Engineer: The surface in question is a stretch of beta sheet, with neighbouring helices and loops, on a STAS/SEC14 domain-containing protein from Hymenobacter. The binder is a nanobody.

The target sequence is MFFALNSVAAQIEPDFQLIRWEWAGPIVREDFRAAFEKLVTCSTAHGITRWLADISRMPPVGIDEQAWLSEMWMEQFAAAGIQAVAVIEPIALHNQLVVESILADGRRYIRVEIQFFSDIPAALDWLAGSDQQAQQLEARWEQNKAQDKWGGPHPSLPE

The starting nanobody is QVQLVESGGGLVQAGGSLRLSCAASGRTSDDLIMGWFRQAPGKERESVAAISLRTGFTHYADSVKGRFTISRDNSKNTVYLQMNSLKPEDTAVYYCAAQEGIGIFRAGFYDYWGQGTQVTVSS

Predicted structure:
Amino acid sequence: MFFALNSVAAQIEPDFQLIRWEWAGPIVREDFRAAFEKLVTCSTAHGITRWLADISRMPPVGIDEQAWLSEMWMEQFAAAGIQAVAVIEPIALHNQLVVESILADGRRYIRVEIQFFSDIPAALDWLAGSDQQAQQLEARWEQNKAQDKWGGPHPSLPE
Amino acid sequence: QVQLVESGGGLVQAGGSLRLSCAASGRTSDDLIMGWFRQAPGKERESVAAISLRTGFTHYADSVKGRFTISRDNSKNTVYLQMNSLKPEDTAVYYCAAQEGIGIFRAGFYDYWGQGTQVTVSS
Repeated sequence: MFFALNSVAAQIEPDFQLIRWEWAGPIVREDFRAAFEKLVTCSTAHGITRWLADISRMPPVGIDEQAWLSEMWMEQFAAAGIQAVAVIEPIALHNQLVVESILADGRRYIRVEIQFFSDIPAALDWLAGSDQQAQQLEARWEQNKAQDKWGGPHPSLPE
Repeated sequence: QVQLVESGGGLVQAGGSLRLSCAASGRTSDDLIMGWFRQAPGKERESVAAISLRTGFTHYADSVKGRFTISRDNSKNTVYLQMNSLKPEDTAVYYCAAQEGIGIFRAGFYDYWGQGTQVTVSS
């Protein structure tokens, strides 16, 4: 099961209680906030406990969006029951500092294991618990990309 | 406040083993995350390994994977670092560190630090 919302493409793996998402595209204010809220609501609706968050190519996050993540979004994330997040490191140093800042601000709200990775196979291995399962998850991701299932909002995803 | 007491450091020959312990005391929560950092002279402090006392999730630096094992004893609020196949490059002061609520393997997110224990690996 997958969805695309603006610059976010995501795939839900129910057997692993996992969502993998990537940010690929520009940041437009209302679209940014809607995507981050959708990631939380989809996680709650599907019993997701594990995230692979690929923010490696995310454009620099502005101060208003950084503040919104810290002040509004982090509490929503904390309530979603996420237990582990594998973050693919942002290429931009600015975004590395933004991530550290929002995590520091959210410390009172979240109980989550967060690890940073430079490569997706290692992140999937950590989340799935085996290299074989990690390879299976990567193959499913690549298959959905090849089928052009990232083309736009998918109305079949419940809230 | 959480207090951390390390033990188990010392001098060992290359290829040898050591086991470090760190006991947490004071006002601890159920969601304590404990780990080990190390700092060699003139180098930046770097993460080694960490474990969540609540969930058992672990993290290892690439340089120690397969050689070091972190484990927990929640009845004593204690973590252990079993260091096998030690190399001279493992020589450092090893610090126990702890954080509540977030398991982020960067030094800036650990609120509590031990005094450090010296590990010296001779060639």

Analyst: Numbering runs sequentially along each chain, with no antibody scheme. All structures and binding effects here are computed, so experiments might show something different.

Engineer: Each step builds on the best design so far and is compared with it. Tell me what D31N/G101V does to affinity for the target.

Analyst: Lowers it, by prediction. CDR1 loses a negative charge, and a flexible CDR3 glycine becomes a branched valine. Neither this variant nor the starting nanobody is placed reliably on the target, so contacts cannot explain the drop. The starting design stays.

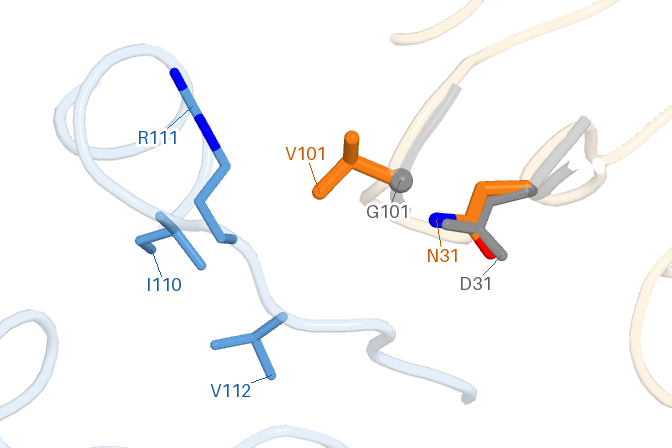
D31N/G101V near target I110, R111 and V112, with the old binder laid onto the new pose, old side chains in gray, new ones in orange and target residues in blue. Dashes in these pictures mark polar contacts in a single prediction; some don't hold up in repeat predictions, and the text doesn't count them.

Engineer: How would you describe the impact of T55N on binding?

Analyst: Positive, the predictions say, and it carries forward. The nanobody now takes a definite position, with N55 in CDR2 just grazing target Q83 and E113. Asparagine's amide suits those polar neighbours, though such light contact hardly explains the gain.

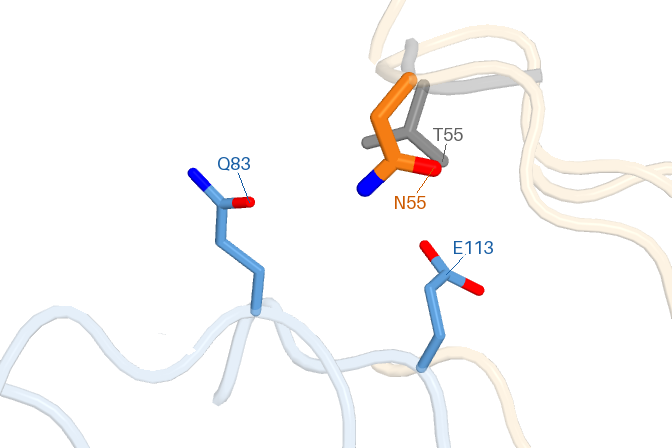
T55N beside target Q83 and E113.

Engineer: Would I33Y/F57Y help or hurt the interaction with the target?

Analyst: Help, as modelled, so both are kept. In CDR1, I33 only brushes target E113, whereas tyrosine lies against it and hydrogen bonds to target Q115. In CDR2, either ring at 57 rests on target A84, E113 and W126. Binder H59 trades its bond to target Q115 for contact with F117, binder I104 meets target F116, and the backbone of binder F105 bonds to Q115. The longer reach at 33 may matter, but this step cannot separate the mutations.

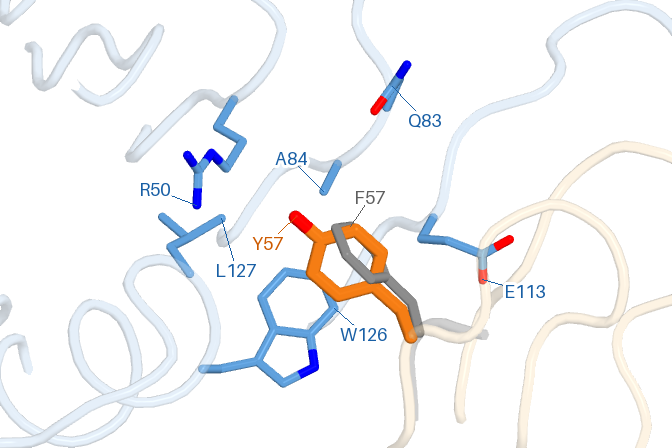
F57Y among target R50, A84, E113 and W126.

Engineer: Tell me what G103L does to affinity.

Analyst: Lowers it sharply, in the prediction. G103 in CDR3 pairs its backbone with those of target V112 and I114 and also bonds to Q115. With leucine, no dependable binding arrangement emerges. Such a close approach to a strand probably leaves little room for a side chain. Glycine stays.

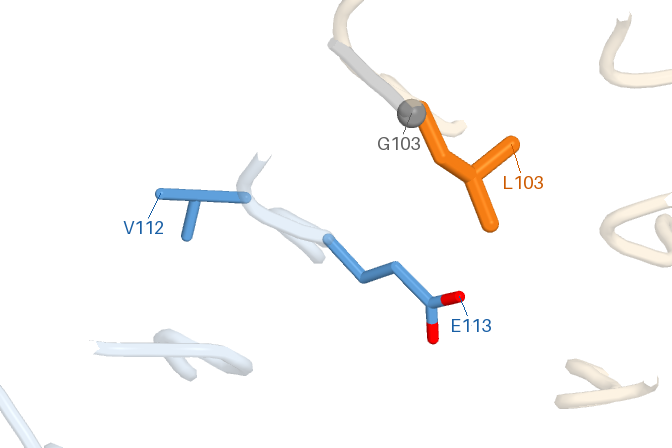
G103L beside target V112 and E113.

Engineer: How would you describe the impact of N55A/Y57V?

Analyst: Strongly negative for predicted binding, so neither is kept. Binder N55 makes only glancing contacts, while Y57 covers target A84, E113 and W126. With both shortened, the nanobody's placement becomes uncertain. Losing the broad ring is a plausible cause, though the alanine may contribute.

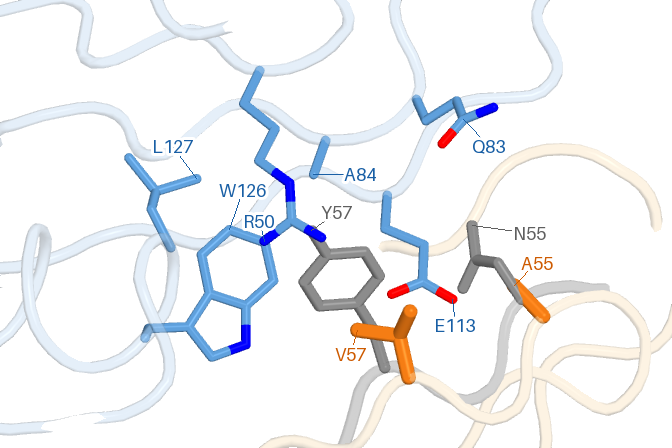
N55A/Y57V near target Q83, A84, E113 and W126.

Engineer: Would F109W help or hurt?

Analyst: It is predicted to help. F109 in CDR3 sits on the target helix at E100, L103 and A104. Tryptophan covers L103, A104 and R107, retaining a backbone hydrogen bond to R107. Its larger ring may suit the long arginine side chain, enough to offset two losses: binder I102's backbone bond to target I110 and binder I104's contact with target L103. W109 carries forward.

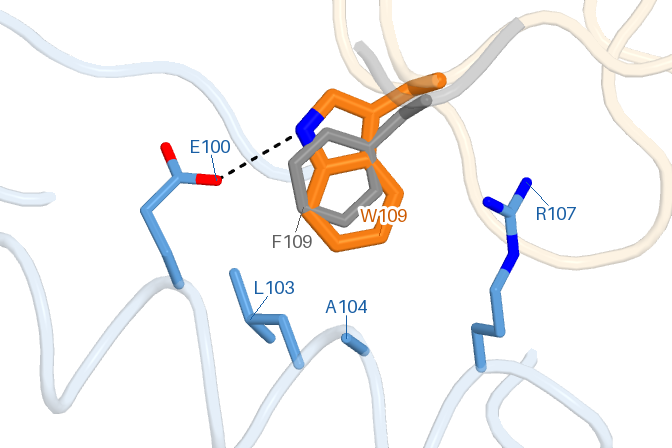
F109W against target E100, L103, A104 and R107.

Engineer: Tell me what G101R does to affinity.

Analyst: Lowers it greatly, as computed. Binder G101 skims target I110, R111 and V112. Arginine bonds to the target backbone at I110 and I114, but presses its positive charge against target R111. The nanobody shifts, and despite some new packing, it loses the salt bridge from its D31 to R111 and the hydrogen bond from its S52 to target E113. Repulsion may contribute, as may bulk, since the pair containing valine here also fares worse. Glycine remains.

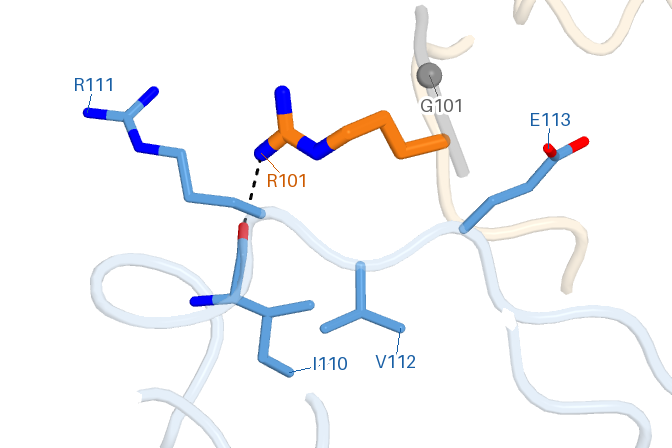
G101R near target I110, R111, V112 and E113, with the old binder laid onto the new pose.

Engineer: How would you describe the impact of S29F/Q99A?

Analyst: Positive for modelled binding, and both join the best design so far. Position 29 in CDR1 has no consistent target contact before or after, and alanine at 99 in CDR3 gives up a faint touch on target R107. Elsewhere, binder Y57 gains a hydrogen bond to target R50, and binder I102 pairs its backbone with target R107 and I110. The loops may settle differently, but neither mutation can be credited alone.

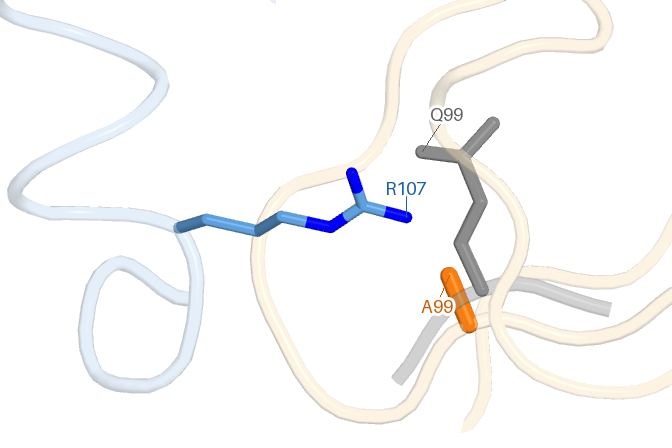
Q99A near target R107.

Engineer: Would Y33T/I104L help or hurt the interaction?

Analyst: Hurt badly, by prediction. Threonine scarcely reaches target E113 and loses the tyrosine's bond to Q115. Leucine at 104 keeps contact with target I114 and adds E100 and L103, yet binder I102 lets go of target R107, and binder Y57 loses its bond to target R50. The new packing apparently cannot repay those losses. Either mutation could be responsible, and both are dropped.

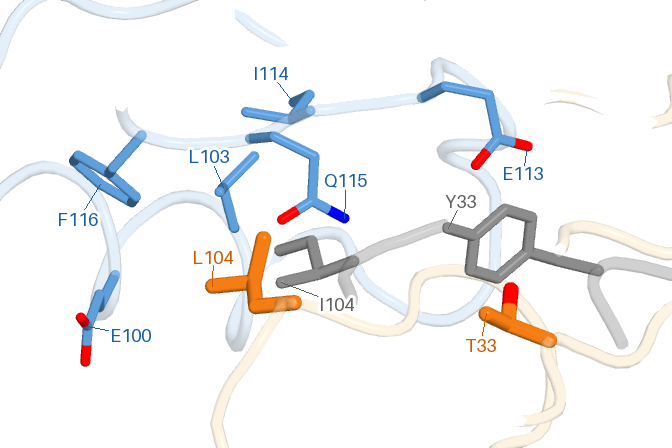
Y33T/I104L among target E100, L103, E113, I114 and Q115.

Engineer: Tell me what S52E does to affinity.

Analyst: Predicted affinity falls steeply. S52 in CDR2 nestles against target E113 and hydrogen bonds to it. With glutamate, the complex has no reliable arrangement. A longer, negative side chain would probably both crowd and repel E113, so serine stays.

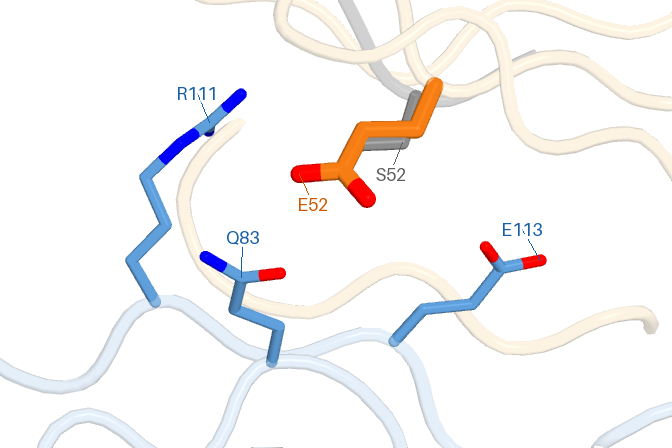
S52E near target Q83, R111 and E113.

Engineer: How would you describe the impact of R54K?

Analyst: Strongly negative, in the model. R54 in CDR2 forms a salt bridge with target E113 and, despite their like charges, lies along target R111 and bonds to its backbone. Lysine merely grazes R111, and binder S52 also loses hold of E113. Positive charge alone seems insufficient: arginine's flat guanidinium group can stack and donate hydrogen bonds over a wider span. R54 is retained.

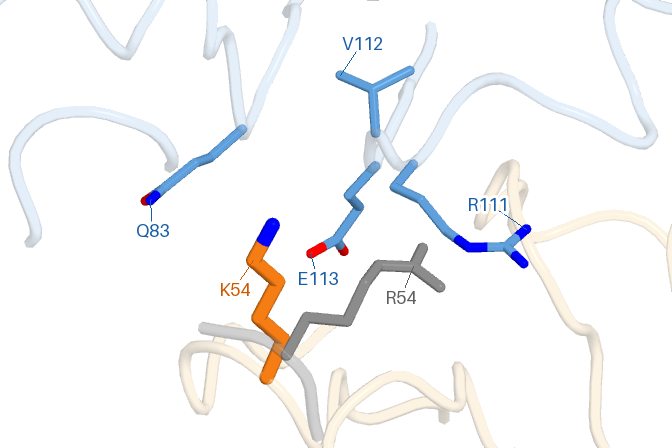
R54K beside target R111, V112 and E113.

Engineer: Would H59M/G103N help or hurt?

Analyst: It is expected to hurt a great deal. Methionine extends binder position 59's contact from target F117 to Q115 and W126. Asparagine at 103 bonds to target E113 and keeps the backbone bond to Q115, but the pairing with target V112 and I114 disappears. Together with G103L, that suggests a need for glycine, although methionine's share is unknown. Neither is kept.

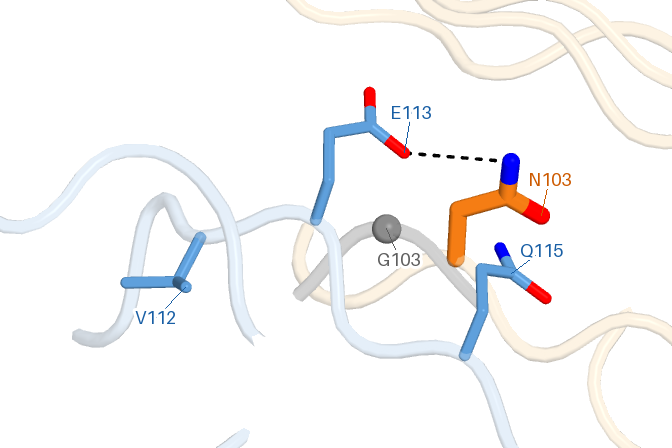
G103N beside target V112, E113 and Q115.

Engineer: Tell me what N55S/Y57F does to affinity.

Analyst: Leaves it about unchanged, as predicted. Serine rests on target Q83 as asparagine does. Phenylalanine still covers target A84 and W126, and touches R50 without the hydrogen bond. Target E113 loses its bonds to binder S52 and R54 but gains one to binder Y33, perhaps in compensation. The ring at 57 seems to matter more than its hydroxyl. The best design so far keeps N55 and Y57.

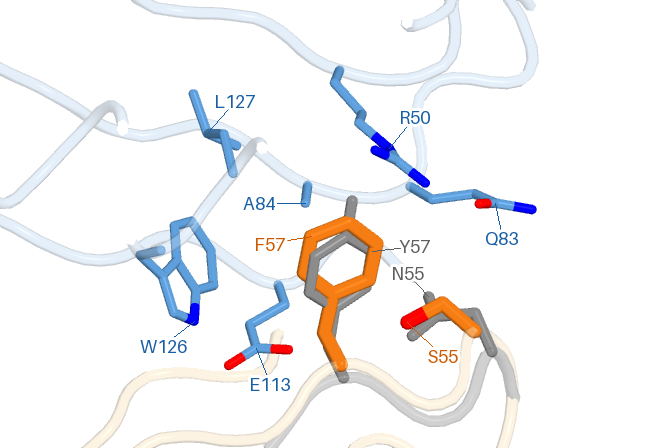
N55S/Y57F among target R50, Q83, A84 and W126.

Engineer: How would you describe the impact of Y33R/I102W?

Analyst: Very negative for computed binding. Beforehand, binder Y33 engages target E113 and Q115, while binder I102 fits among target L103, R107, I110 and I114. Afterwards, the nanobody cannot be placed with any certainty. Tryptophan may overfill that space, or arginine may substitute poorly for the ring despite the nearby negative charge. Both are discarded.

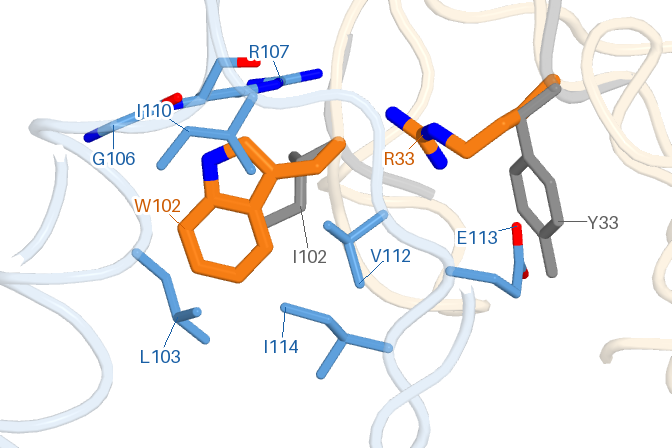
Y33R/I102W near target L103, R107, I110, E113 and I114.

Engineer: Would R54W/I102F help or hurt?

Analyst: Hurt considerably, the predictions say. Tryptophan lies over target R111, V112 and E113 but lacks arginine's salt bridge and hydrogen bond. Phenylalanine adds contact with target G106 and V112 and keeps the backbone bond to I110, while losing the one to R107. Broader packing seems a poor exchange for those polar links, though the two effects are entangled. R54 and I102 stay.

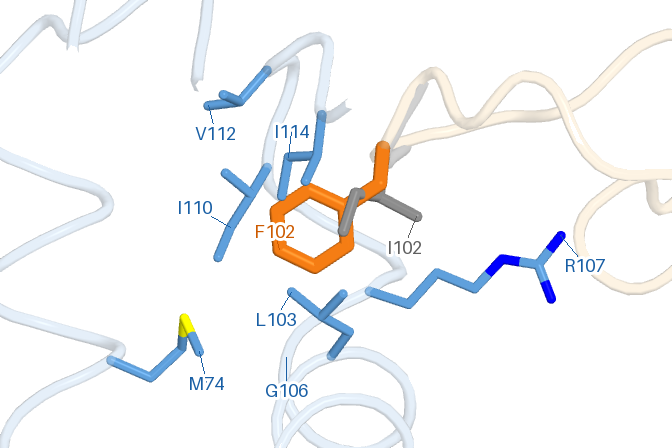
I102F among target L103, G106, R107, I110, V112 and I114.

Engineer: Tell me what Y33F does to affinity.

Analyst: Lowers it, as modelled. The ring still rests on target E113, but without the hydroxyl it cannot hydrogen bond to target Q115. Since nothing else is mutated, that bond probably contributes. Tyrosine stays.

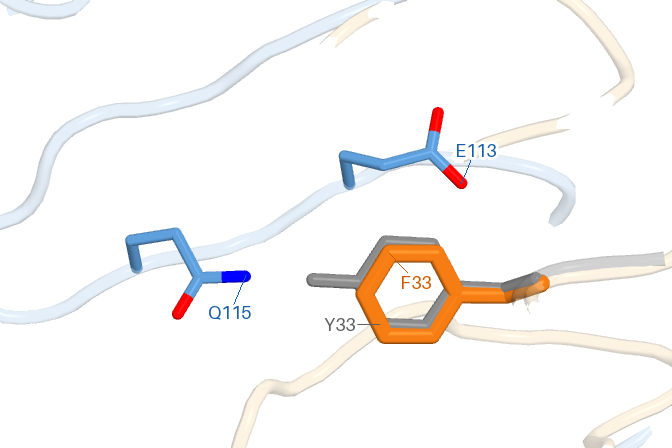
Y33F beside target E113 and Q115.

Engineer: Which design comes out best overall?

Analyst: The one carrying S29F/I33Y/T55N/F57Y/Q99A/F109W. It is predicted to bind far better than the start, with a confidently modelled interface.

Its sequence is QVQLVESGGGLVQAGGSLRLSCAASGRTFDDLYMGWFRQAPGKERESVAAISLRNGYTHYADSVKGRFTISRDNSKNTVYLQMNSLKPEDTAVYYCAAAEGIGIFRAGWYDYWGQGTQVTVSS

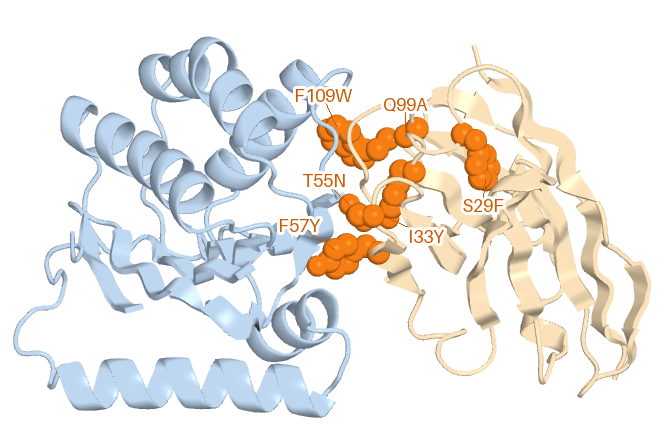
The whole final complex, with the target in pale blue, the binder in pale orange and side chains that differ from the start as orange spheres.

Engineer: What does this target want from a binder?

Analyst: The predictions favor a CDR3 whose backbone bonds directly to the target's, with glycine at 103 against target V112 and I114, and isoleucine at 102 between helix and strand. They favor tryptophan at 109 on the helix. Salt bridges from binder D31 to target R111, binder R106 to target E89 and E100, and binder D111 to target R107 also appear, though no step isolates their worth.

Around target E113, they favor a small hydrogen-bonding serine at 52, arginine at 54, and tyrosine at 33 with its hydroxyl reaching target Q115. An aromatic ring at 57 appears to suit target A84 and W126. They argue against bulk at binder 101 or 103, a negative charge at 52, lysine at 54, and extra packing that comes at the cost of backbone hydrogen bonds.